Designing a nanobody against ThiS

The target is the bacterial sulfur carrier protein ThiS: MKKDTIALVVNGKREQLPVLGSLEALLQHYGLNRQIVMVEKNGSIIPREAFAQTELHDGDRLEIVHFVGGG

The starting nanobody, numbered sequentially rather than by an antibody scheme: QVQLVESGGGLVQAGDSLRLSCAASGLTSSRTVMGWFRQAPGREREFVASIRRSGKSDYGTDSVKGRFAISRDNAKNTMYLQMNSLKPEDTAVYYCAAVEIGPGLGQETYWGQGTQVTVSS

This is the structural model for those sequences.
Amino acid sequence: MKKDTIALVVNGKREQLPVLGSLEALLQHYGLNRQIVMVEKNGSIIPREAFAQTELHDGDRLEIVHFVGGG
Amino acid sequence: QVQLVESGGGLVQAGDSLRLSCAASGLTSSRTVMGWFRQAPGREREFVASIRRSGKSDYGTDSVKGRFAISRDNAKNTMYLQMNSLKPEDTAVYYCAAVEIGPGLGQETYWGQGTQVTVSS
């Protein structure tokens, strides 16, 4: 049986989130466009081609940057 | 207020190099990420490269890897894009962008006005 939630640190803020299976699923949960997002997990840049294969664990620290808009 | 000013664009021949600059002012300091995007006529804006204050960088597509190099001078709040071996397909308006990362997903994104790069065959 999987846990109901996972605890992450996202951009320095503690987040309690549903267990989502992957980094890609987390980005979808946040409604973020994977094409304009950069992610660093525990100090390592995660290339976007690896988002779907990247698992998340309790206590993972993520730096998620998204370039929004544009005039 | 935040301002981003691109420079270094122009008209060049295929195979030439260009170095773009983006001078930033008004950014707060600790976790700012800067990047380059480009937009050719009739196409969507495309991610080119980004760089963190640490120097860690990311590139958008295989077509620019190995030809383009992003760099950053934190003391000058200036980001650069060295573009080598330019191709006509690199023709676009190049935009500087900056993100100030807040707690969680509270982020502010700023964009420059763009600089034109035209590569003739």

All structures and binding effects here are computed by a structure prediction model, not measured.

What happens when the binder changes V to A at position 33, K to R at 56 and G to L at 102? V33 touches target V65 and F67, K56 contacts target E40, G43 and I45, and G102 grazes target N11. Predicted binding is about level, so the starting design remains the parent. A33 keeps only V65, R56 keeps only E40, still through a salt bridge, and L102 adds nothing.

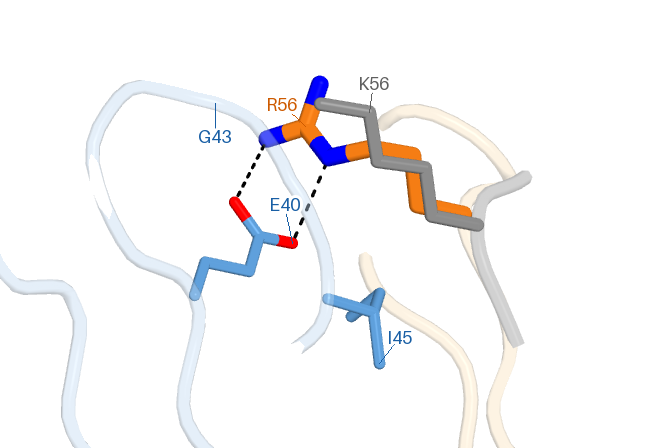
K to R at position 56, with the old side chain gray, the new one orange and target E40, G43 and I45 blue. Dashes in these pictures mark polar contacts in a single prediction; some don't hold up in repeat predictions, and the text doesn't count them.

What does R to H at position 31 do in CDR1, where arginine forms a salt bridge with target E63? Computed binding hardly moves. H31 hydrogen-bonds to E63, apparently an adequate substitute.

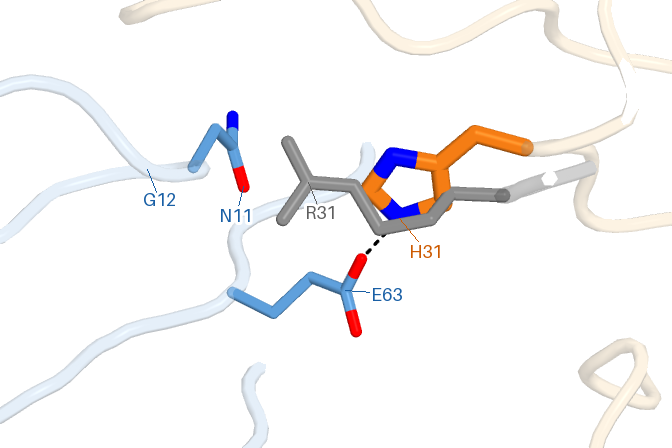
R to H at position 31, near target N11, G12 and E63.

How does T to S at position 109 fare? This CDR3 threonine hydrogen-bonds to the backbone of target H66 and V68 and rests against F67 and V68. The prediction is a tie. Serine loses the F67 contact but keeps both bonds, suggesting that the hydroxyl matters more than the methyl.

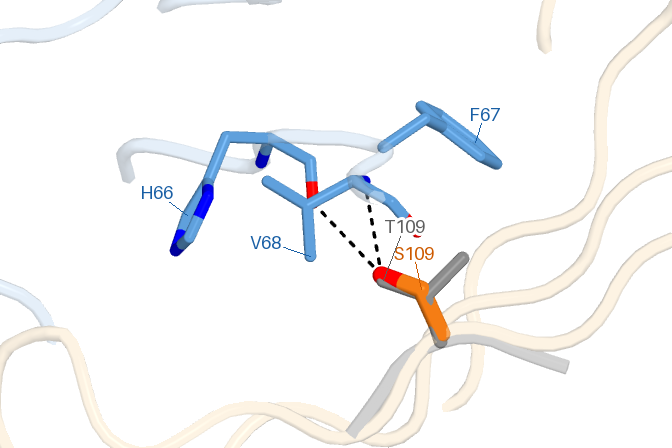
T to S at position 109, beside target H66, F67 and V68.

What about V to T at position 33, which lies against target V65 and F67? Predicted affinity is about the same. Threonine, similar in shape to valine, preserves both contacts.

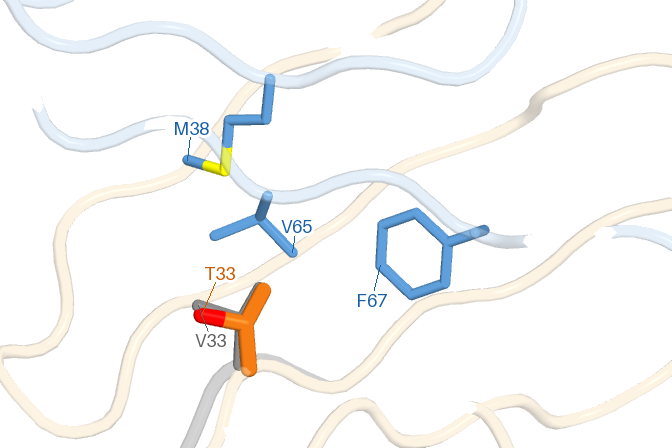
V to T at position 33, with target M38, V65 and F67.

What follows from A to W at position 97, G to L at 104 and Q to F at 107? In CDR3, A97 touches target F67, the G104 backbone hydrogen-bonds to target V10 and N11, and Q107 bonds to the backbone of target I64 and H66. The result is a large predicted loss, and the variant cannot be placed reliably. Tryptophan may crowd F67, and a phenylalanine side chain cannot make glutamine's bonds, but no single mutation can be blamed.

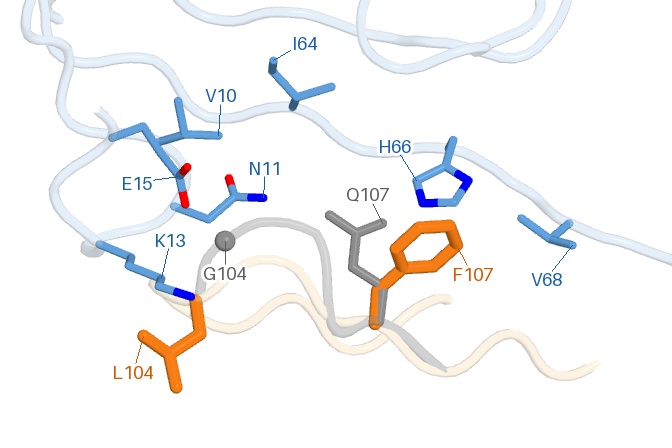
Q to F at position 107 and G to L at 104, overlaid on the parent's pose near target V10, N11, I64 and H66.

How does the binder respond to G to S at position 35, A to H at 97 and I to E at 101? G35 skims target F67, A97 sits against it, and I101 touches target N11 and V65. This variant comes out far behind in the prediction. Its pose is uncertain, so crowding at 97 or a charge beside nonpolar V65 is only a possible cause.

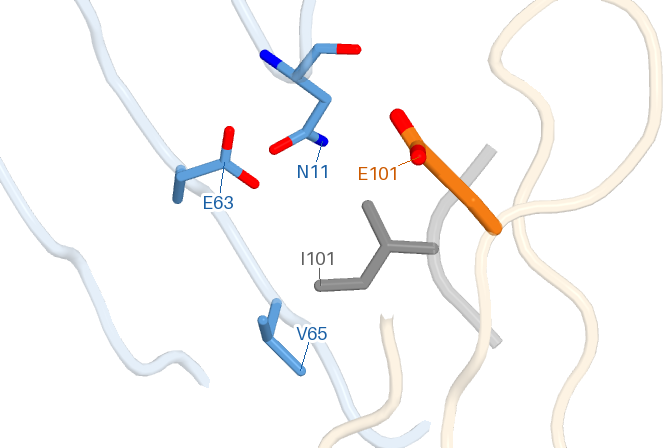
I to E at position 101, overlaid on the parent's pose with target N11, E63 and V65.

What if R to Y at position 31 replaces the arginine paired with target E63? Modelled binding holds steady. Y31 hydrogen-bonds to E63, and binder R45 picks up a contact with target G70. As with histidine, a full positive charge seems unnecessary.

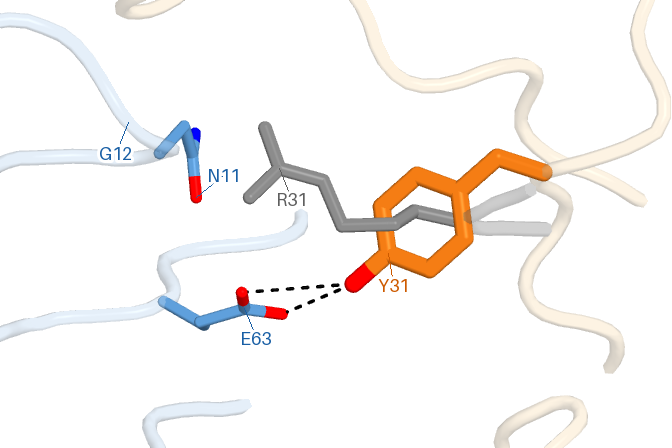
R to Y at position 31, near target N11, G12 and E63.

What comes of D to W at position 58 in CDR2, where aspartate touches target M38 and forms a salt bridge with target R48? There is no clear predicted change. W58 lies against target M38 and I45, so added nonpolar contact may offset the lost charge pair.

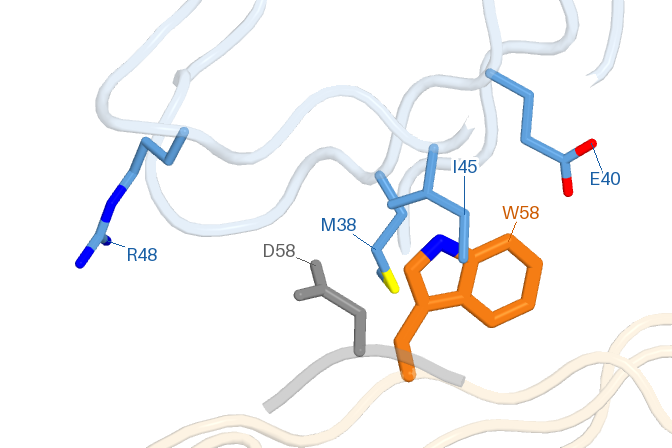
D to W at position 58, among target M38, E40, I45 and R48.

What is the effect of R to F at position 31, A to Y at 97 and I to N at 101? R31 pairs with target E63, A97 meets target F67, and I101 touches target N11 and V65. Computed binding goes down sharply, with no dependable pose. All three variants that enlarge A97 fare badly, which suggests little room beside F67, although each carries other mutations.

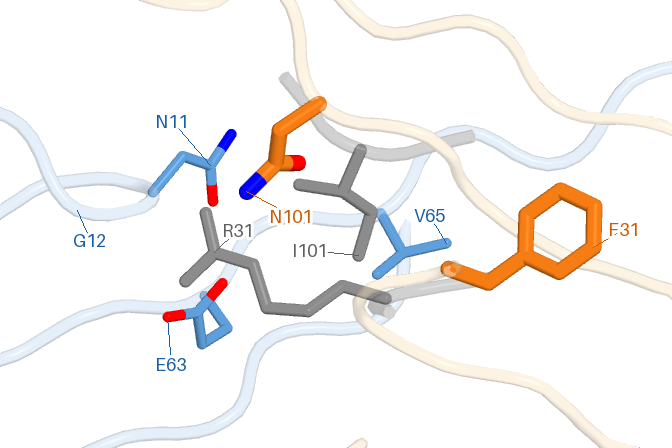
I to N at position 101 and R to F at 31, with target N11, G12, E63 and V65.

How does L to Y at position 105 turn out, given that this CDR3 leucine contacts target Y30, L32 and I64? It draws level in the prediction. Y105 lies against target N11 and G12 instead, while binder I101 loses target N11 and V65 and binder G104 loses its bond to target V10. This stretch of the loop appears to tolerate rearrangement.

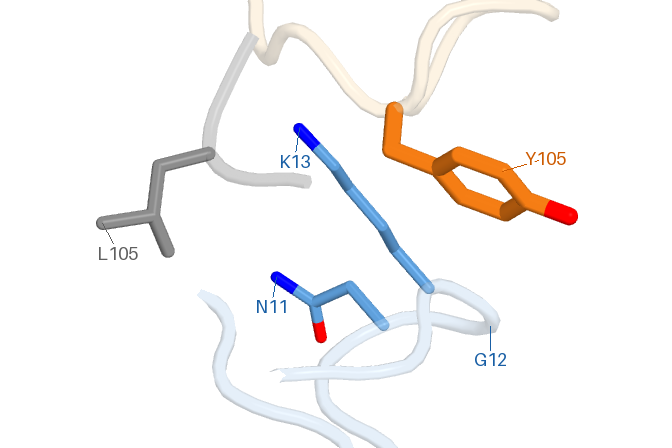
L to Y at position 105, with the parent overlaid on the new pose near target N11, G12 and K13.

What happens with R to K at position 52, K to L at 56 and T to S at 109? R52 and K56 both form salt bridges with target E40 and touch target I45, and K56 also bonds to the backbone of target G43. T109 contacts target H66 through V68. The outcome is a large predicted gain, and this variant becomes the parent.

K52 now bridges target E40 and E63 and touches M38, L56 rests on E40 and I45, and S109 holds V68. Binder I101 gains target E63, G104 gains a backbone-to-backbone bond with target N11, and L105 loses target L32 and I64. One lysine serving two acids, with a nonpolar neighbor, may suit this patch better than two adjacent positive charges. Serine alone was neutral, which points toward CDR2 without isolating either mutation.

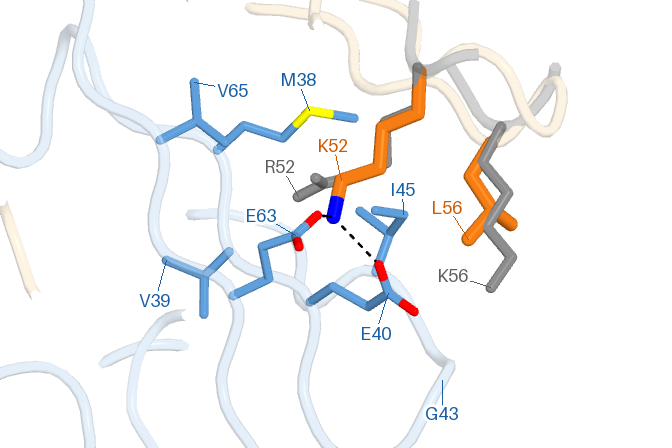
R to K at position 52 and K to L at 56, with target M38, E40, I45 and E63.

What does E to T at position 108 do, where the binder has no consistent contact with the target? Predicted affinity stays much the same. Threonine makes no lasting contact either, which probably explains why.

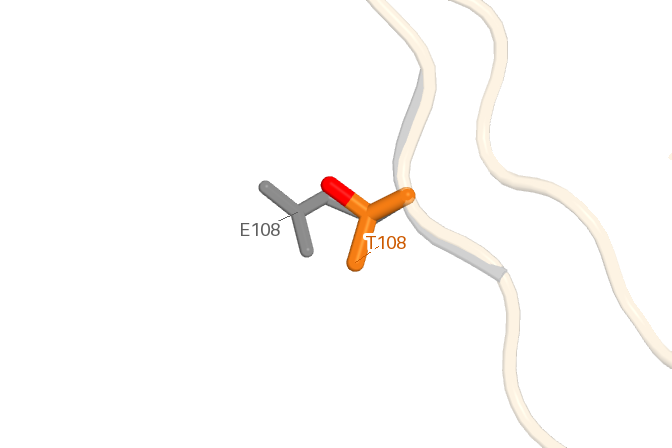
E to T at position 108, with no target residue near enough to show.

What about R to Q at position 31, which still pairs with target E63 in this parent? Computed binding is essentially unchanged. Q31 only brushes E63, so even a hydrogen bond seems optional here.

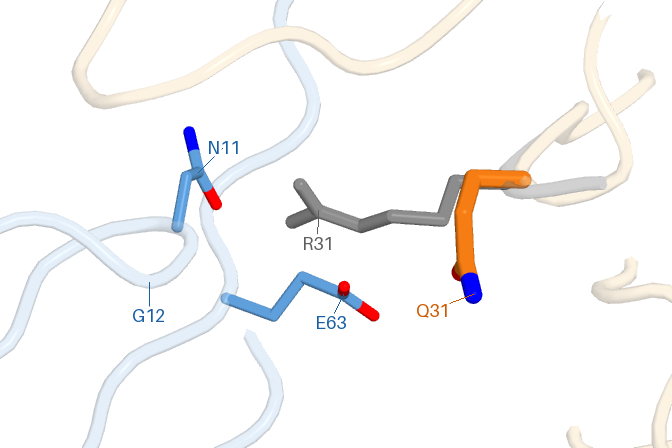
R to Q at position 31, near target N11, G12 and E63.

How does L to G at position 105 fare, now that the leucine touches only target Y30? It comes out ahead in the prediction and becomes the parent. G105 merely grazes target N11, binder I101 loses target N11 and V65, and binder G104 loses its bond to target V10. These contacts do not explain the gain, though glycine may let the loop adopt a less strained shape than leucine or tyrosine allows.

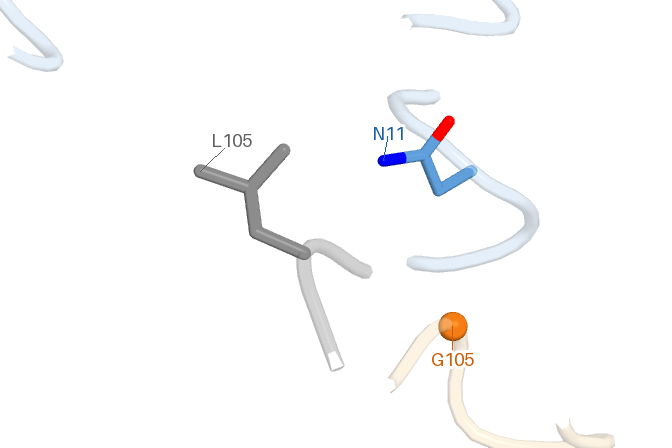
L to G at position 105, with the parent overlaid on the new pose near target N11.

What results from V to M at position 99, a CDR3 residue set against target V65 and F67? Predicted affinity is much lower. M99 touches both, and binder V33 and K52 add contact with target F67 and E40, respectively. However, binder S109 loses its packing against target V68 and the bond it makes in this parent to the target H66 backbone. The longer side chain may disturb the fit along that strand.

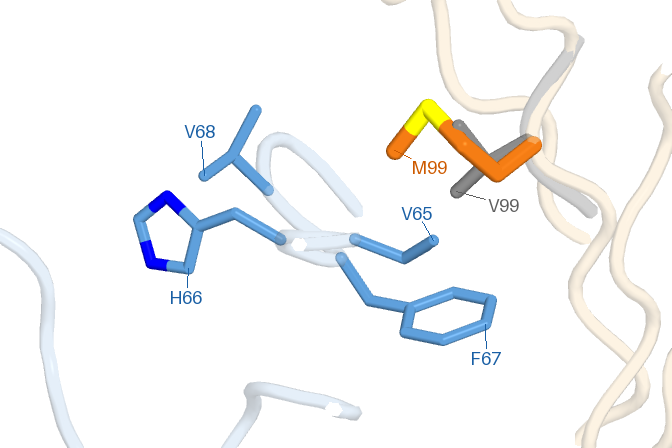
V to M at position 99, beside target V65, H66, F67 and V68.

What if Q to S at position 107 replaces the glutamine bonded to the backbone of target I64 and H66? Computed binding goes down. S107 has no stable target contact, probably because it is too short to reach. Elsewhere, binder K65 gains a salt bridge with target E49, and binder Y59 loses its backbone bond to target R48.

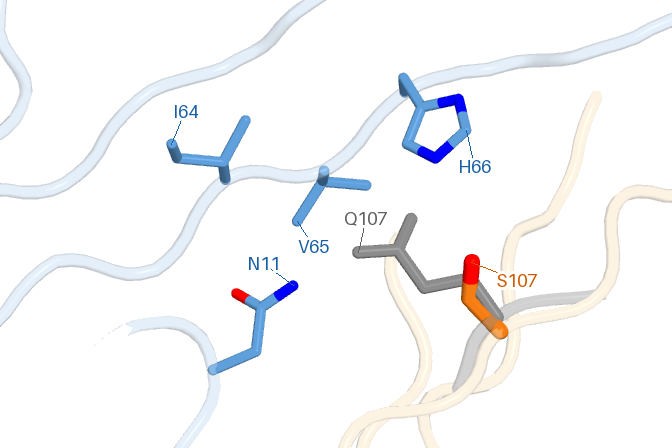
Q to S at position 107, with target N11, I64, V65 and H66.

How does L to R at position 56 turn out, where leucine lies against target I45? It comes out behind in the prediction. R56 forms a salt bridge with target E40 and bonds to the backbone of target G43, but gives up I45. Binder K52 adds packing against E40, while binder I101 and W111 lose packing against target E63 and V68, respectively. With K52 already paired to E40, covering I45 may be worth more than a second charge.

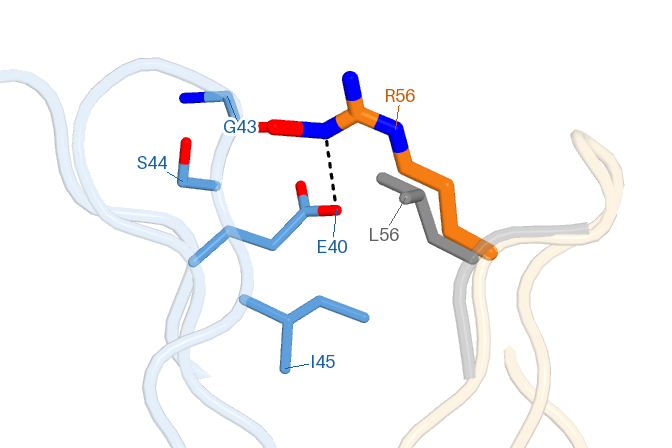
L to R at position 56, near target E40, G43, S44 and I45.

The best design overall carries R to K at position 52, K to L at 56, L to G at 105 and T to S at 109. It is far ahead of the start in the prediction, and its interface is modelled with moderate confidence.

Its sequence is: QVQLVESGGGLVQAGDSLRLSCAASGLTSSRTVMGWFRQAPGREREFVASIKRSGLSDYGTDSVKGRFAISRDNAKNTMYLQMNSLKPEDTAVYYCAAVEIGPGGGQESYWGQGTQVTVSS

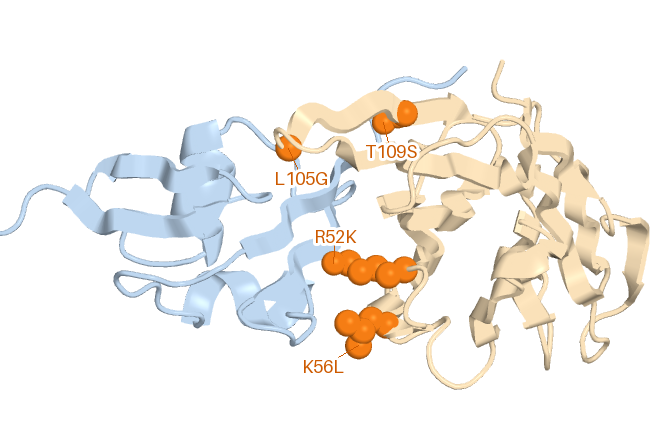
The final complex, with the target pale blue, the binder pale orange and side chains that differ from the start as orange spheres.

The predictions favor a binder that fits closely around target V65 and F67 and the tail beyond them, using compact A97 and V99 alongside aromatic framework residues F37 and W111, which are untested. They also favor hydrogen bonds to the target backbone from I64 to V68, supplied by a long glutamine at 107 and a small hydroxyl side chain at 109. In CDR2, the preferred combination is lysine at 52, between target E40 and E63, with leucine at 56 over target I45. Glycine is favored at binder position 105, while 31, 33, 58 and 108 tolerate the substitutions tried.

The changes to avoid, by these predictions, are methionine at 99, serine at 107, arginine at 56 beside K52, and probably any bulky residue at 97.